Sequence variants of a minibinder against holo-[acyl-carrier-protein] synthase

The target was bacterial holo-[acyl-carrier-protein] synthase.

Target sequence: MILGLGVDIVQISRIEAALKRHGRRFENRLFTAEELAYCRKRPRPALHLAGRFAAKEAASKALGTGMRGVSFREIEIIREPSGRPGLRFHGRAAEVARALGVRTAFVSLSHEQGVAVAVVVLEG

Starting binder sequence: MNRISMPLSDFSPEFQEKIAEIVRNGGEPVLRKDEKGNYVLYLYDPVEDVYYTMDGEVVPVEEVESR

Here is the predicted structure of the unmutated complex.
Amino acid sequence: MILGLGVDIVQISRIEAALKRHGRRFENRLFTAEELAYCRKRPRPALHLAGRFAAKEAASKALGTGMRGVSFREIEIIREPSGRPGLRFHGRAAEVARALGVRTAFVSLSHEQGVAVAVVVLEG
Amino acid sequence: MNRISMPLSDFSPEFQEKIAEIVRNGGEPVLRKDEKGNYVLYLYDPVEDVYYTMDGEVVPVEEVESR
């Protein structure tokens, strides 16, 4: 049963600008250490960080809270053994997901045309 | 284009199930410009090898990828 669905699109240049302006303060506020480690190994980290930003926003919409009720770091994009992206909830986000009856979360990401796009599906 | 957010209620129940199926199967969102310069969001269905618009319309691969 679909419990939530979210779609979000983010301009990669906004993420690049935030990184240039705020550096590690921006990174540490929004991303987990594991997310940063993965993205920094990619040729253009900002693309992958923008993807994760869009995914966190999409997940917050799917949870029904928006980012008011949960923090960005509580919605973690992970790499599954298959290599596909996955979602892991922590803290308040995990509590909301449990209360909704979420058993499985799916995420799909892409970037092109200067934007990052994410779709999140939550199933019970 | 800064941000587009689409809540669950924007989609019919039937298309919600299609979106979930596509995402479970590893399908990806794709953004293209139409002839007028407007951005159109598609979902690629890797099982059926077609694209869907956010309105649920099926679009052939060659039509999307030619843009």

Nothing here was measured: every structure and every effect on binding is a computed prediction.

Round 1 paired M1F/R32H, which was predicted to be harmless. At the binder's N-terminus, Met1 had rested on target Ile9, whereas Phe1 lay against target Val115. In the binder's first strand, His32 gave up the salt bridge from Arg32 to target Glu112. With no net gain, the starting sequence remained the working design.

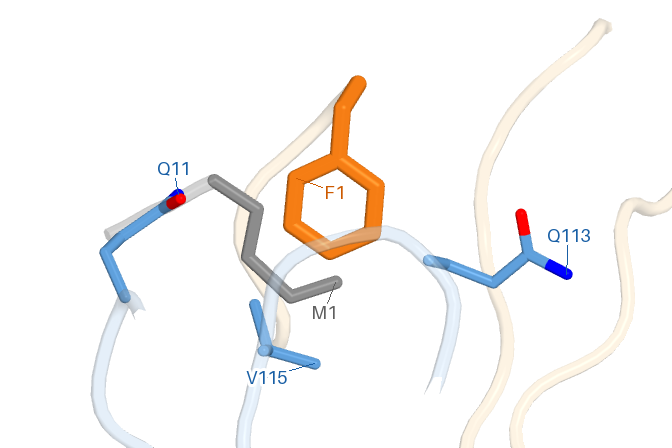
M1F near target Gln11, Gln113 and Val115, with the old binder laid onto the new pose, the old side chain in gray, the new one in orange and target residues in blue. Throughout, dashed lines are the polar contacts of just the one model drawn; only those that persist from model to model count as bonds in the text.

Round 2 tried I4L, which was expected to neither help nor hurt and was not kept. Both side chains at this binder loop position sat against target Ile9, so the contact seemed to tolerate a change in branching.

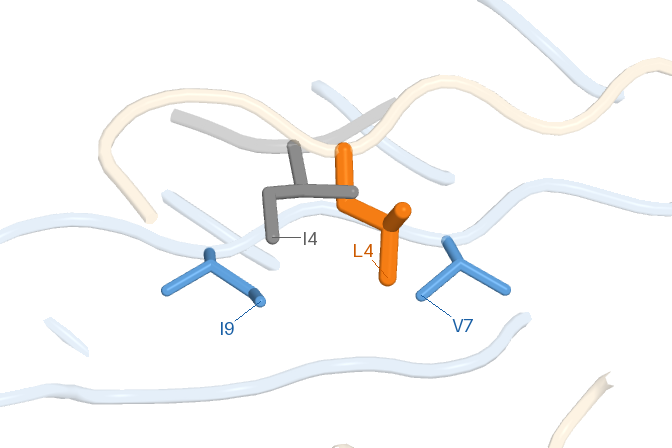
I4L beside target Val7 and Ile9.

In round 3, L31V was predicted to strengthen binding. This residue in the binder's first strand kept its backbone hydrogen bond to target Glu112, but its side chain moved from target Ile9 to Val115 and Val117. In the binder's second strand, Tyr39 gained a hydrogen bond to target Gln11 and contact with target Val115, and Leu41 reached target Val117. The shorter valine, which favors strands, may have let both settle closer. L31V entered the working design.

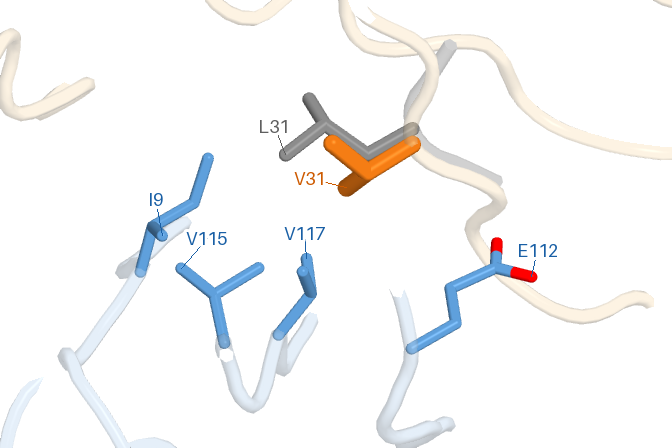
L31V with target Ile9, Glu112, Val115 and Val117.

Round 4 tested V23A, which was expected to hurt and was dropped. Val23, in the binder's helix, had nestled against target Phe106, Val119 and Val121. The alanine variant could not be placed reliably on the target, so its contacts are unknown, but a lone methyl group probably covered too little of this hydrophobic patch.

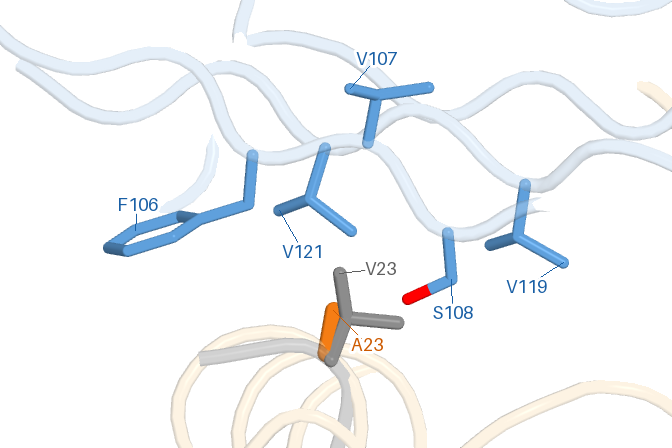
V23A with target Phe106, Val107, Ser108, Val119 and Val121.

E17K/R24K, in round 5, was predicted to make little difference. In the binder's helix, Lys17 only grazed target Ile2, on which Glu17 had rested. Binder Lys24 reproduced the arginine's contacts with the target: a backbone hydrogen bond to Arg84, packing against Phe106 and a salt bridge to Glu123. Either long, positive side chain seemed to serve, and the pair was not adopted.

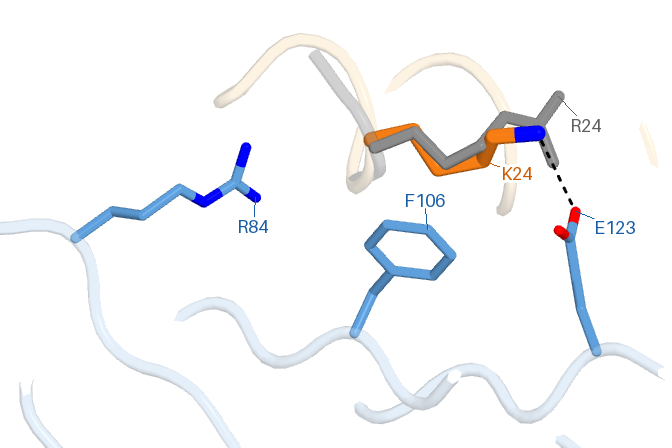
R24K with target Arg84, Phe106 and Glu123.

Round 6 brought I19V, predicted to be harmless. Valine at this position in the binder's helix still reached target Leu5, suggesting that the extra carbon of isoleucine added little. The working design kept Ile19.

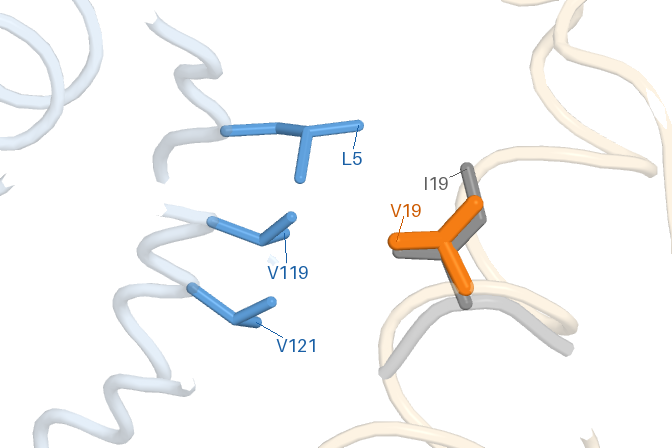
I19V near target Leu5, Val119 and Val121.

In round 7, N25W was predicted to weaken binding and was set aside. Neither asparagine nor tryptophan at this binder helix position made a lasting contact with the target, so the contacts do not explain the loss.

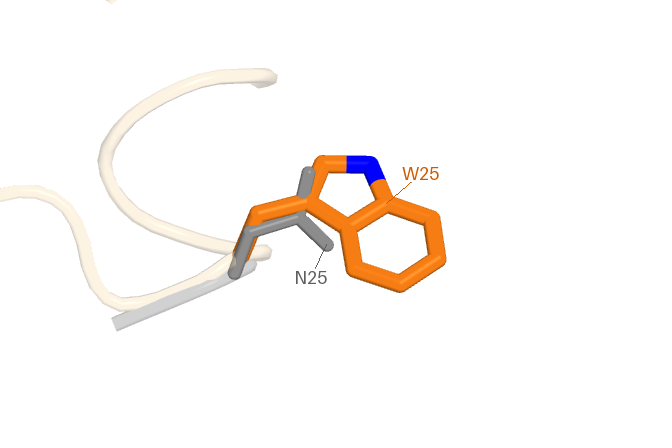
N25W, with no target residue close enough to be drawn.

Round 8 introduced P7R, which was expected to help greatly. Binder Pro7, in a loop, had only brushed target Leu5, and Arg7 made similarly faint contact with target Leu5, Gly6 and Lys61. Elsewhere, binder Tyr39 picked up target Ile9. These small shifts hardly account for so large a gain. Possibly, removing the proline ring freed the loop's backbone to lie better along the target strand. P7R joined L31V in the working design.

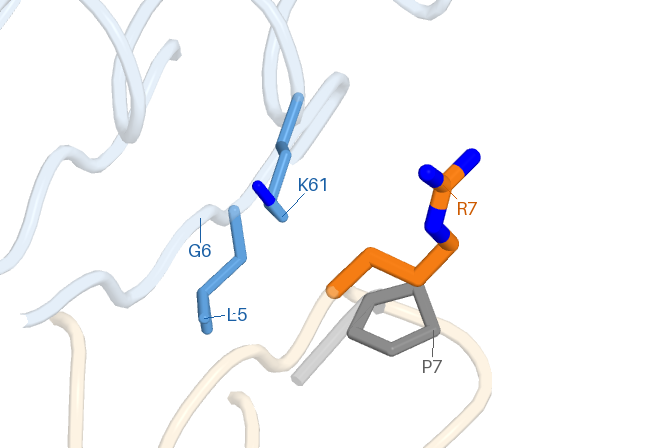
P7R beside target Leu5, Gly6 and Lys61.

Round 9 combined F11Y/Y39L, and the pair was predicted to be harmful. Binder Tyr11, in a loop, stayed on target Leu5, but nearby binder Leu8 lost its backbone pairing with that residue. In the binder's second strand, Leu39 held on to target Val115 while losing the tyrosine's contact with target Ile9 and hydrogen bond to target Gln11. Either mutation could have been responsible, and neither was kept.

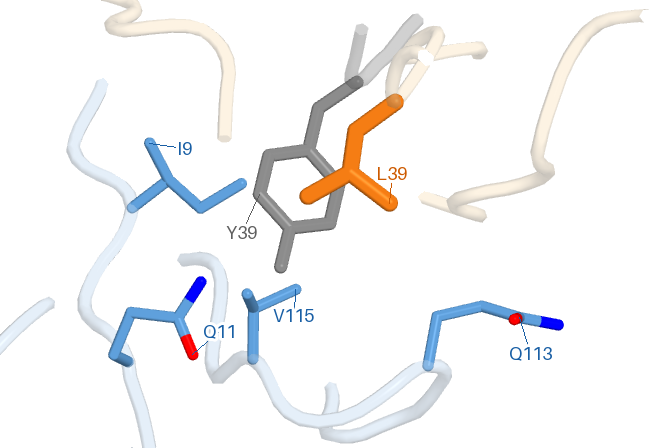
Y39L with target Ile9, Gln11, Gln113 and Val115.

For Y39E, in round 10, the prediction was essentially no change. Binder Glu39 preserved the hydrogen bond to target Gln11 without the ring's packing against target Ile9 and Val115. Set beside the leucine variant, this hinted that the polar contact mattered more than the packing. Tyr39 stayed in the working design.

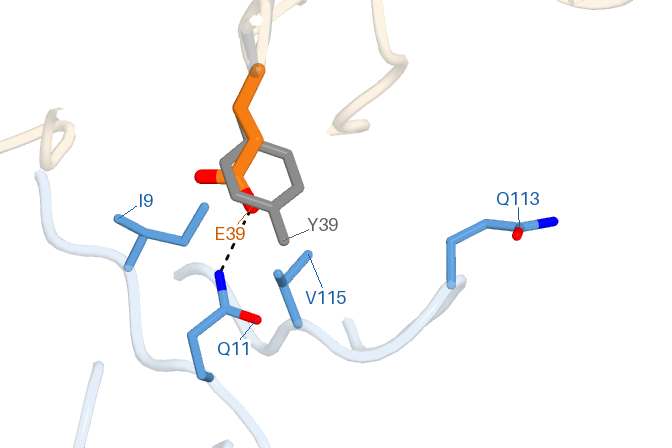
Y39E with target Ile9, Gln11, Gln113 and Val115.

Round 11 tried P29N, which was predicted to weaken binding sharply. Pro29, in the binder's first strand, had fitted against target Ser108, Leu109, Val117 and Val119. Asparagine traded that packing for hydrogen bonds to target Ser108 and Ser110, and binder Val31 lost its backbone bond to target Glu112. The new bonds probably could not repay the cost of stripping water from an amide and losing a snug nonpolar fit. Proline was retained.

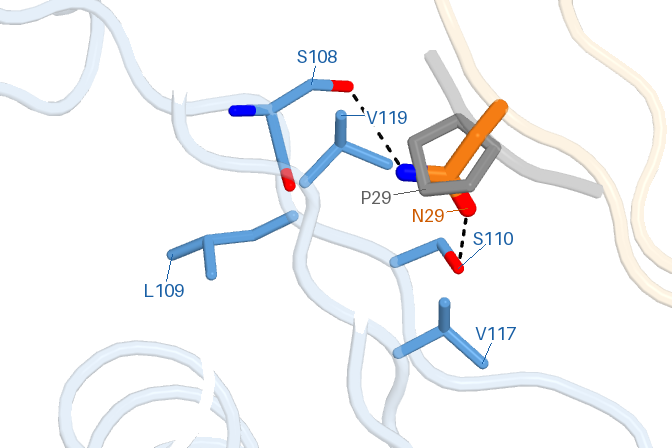
P29N among target Ser108, Leu109, Ser110, Val117 and Val119.

In round 12, I4F/M6Q was expected to hurt. Binder loop residues Ile4 and Met6 had been paired, backbone to backbone, with target Ile9 and Val7 respectively. Both hydrogen bonds disappeared. Binder Phe4 still touched target Ile9, but Gln6 left target Val7 for Lys61. The loop appeared to have slipped off the target strand, though the two mutations' roles could not be separated. Both were discarded.

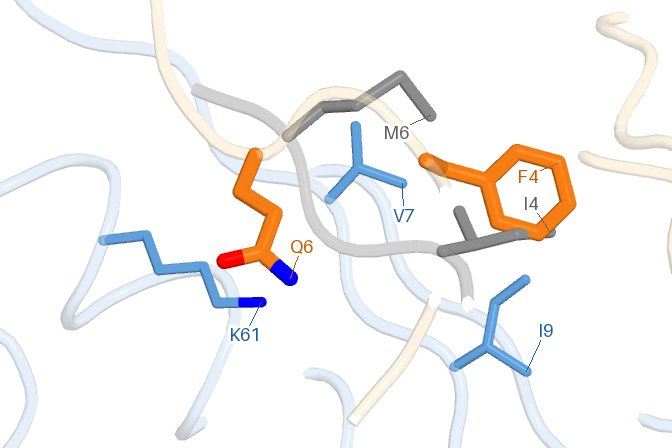
I4F/M6Q with target Val7, Ile9 and Lys61.

A20Q/R32Y followed in round 13 and was predicted to be very harmful. In the binder's helix, Gln20 kept alanine's contact with target Ile2, added Val121 and hydrogen-bonded to Glu123. Yet binder Glu17 lost target Ile2 and binder Val23 lost target Val107, as though the larger residue had nudged the helix. Binder Tyr32 forfeited the salt bridge to target Glu112 and merely skimmed Gln113. Losing that bridge had been tolerated in round 1, which cast suspicion on Gln20 without clearing the tyrosine. The working design was unchanged.

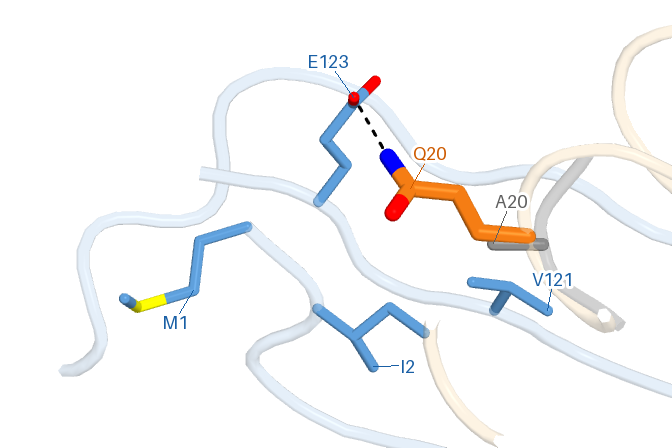
A20Q near target Met1, Ile2, Val121 and Glu123.

Round 14 tested V23E, which was expected to hurt badly and was rejected. Binder Glu23 still touched target Val119 and Val121 and formed hydrogen bonds to Ser108, but lost Phe106 and Val107. Binder Gly27 also lost its backbone bond to target Ser108. Burying a charge in a hydrophobic patch was the likely cost. Together with V23A, this suggested a need for both bulk and nonpolar character.

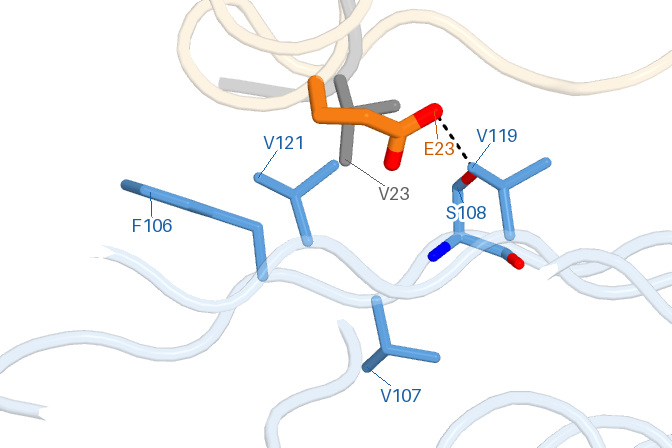
V23E with target Phe106, Val107, Ser108, Val119 and Val121.

Round 15 paired I4L/M6Y, which was predicted to be helpful. Like methionine, binder Tyr6 lay against target Val7 and paired with its backbone. Binder Leu4 stayed on target Ile9 but lost the backbone bond there, and binder Tyr39 also let go of Ile9. No new contact explained the gain. I4L alone had been neutral in an earlier background, which points tentatively to the tyrosine, whose ring may cover target Val7 better. Both mutations were carried forward.

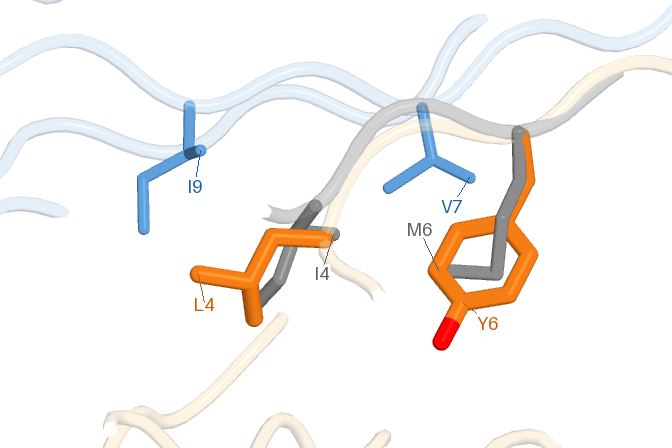
I4L/M6Y beside target Val7 and Ile9.

In round 16, F11D/L41Y was predicted to weaken binding severely. Binder Asp11 abandoned the phenylalanine's contact with target Leu5, while Tyr41, in the binder's second strand, remained on target Val117. Binder Tyr6 lost both its packing and its backbone bond with target Val7, and binder Leu8 lost target Gly4. Replacing a hydrophobic anchor with a charge plausibly loosened the loop, although the bulkier Tyr41 may have contributed. The pair was not kept.

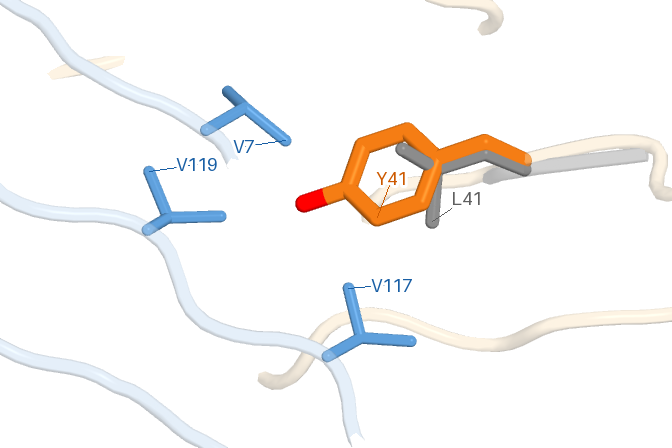
L41Y with target Val7, Val117 and Val119.

The best design overall carried I4L/M6Y/P7R/L31V. It was predicted to bind far better than the starting design, and its interface was modelled with confidence.

Final binder sequence: MNRLSYRLSDFSPEFQEKIAEIVRNGGEPVVRKDEKGNYVLYLYDPVEDVYYTMDGEVVPVEEVESR

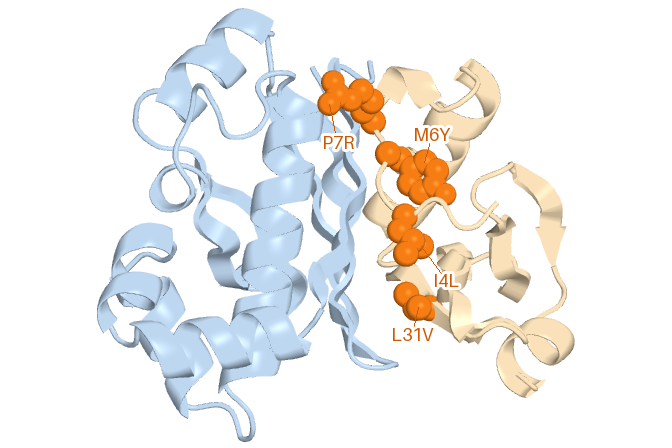
The whole final complex, with the target in pale blue, the binder in pale orange and side chains that differ from the start as orange spheres.

The predictions favor a binder that lays its N-terminal loop along the target strand bearing Leu5, Val7 and Ile9, with backbone pairing at binder positions 6 and 8. That loop did well with leucine or isoleucine at 4, a large side chain such as tyrosine at 6, arginine in place of proline at 7 and phenylalanine at 11. Glutamine at 6 and tyrosine or aspartate at 11 look risky, though each was seen only alongside another mutation.

Over the target's hydrophobic surface of Phe106, Val115, Val117, Val119 and Val121, the predictions favor compact nonpolar binder residues: Val23, Pro29 and Val31. Around them, weaker evidence supports a small residue at binder position 20, a positive one at 24 facing target Glu123, and a hydrogen-bonding one at 39 facing target Gln11. They argue against shrinking binder Val23 or placing tryptophan at 25, and most strongly against trading the packing at 23 or 29 for polar side chains, even ones that make new hydrogen bonds.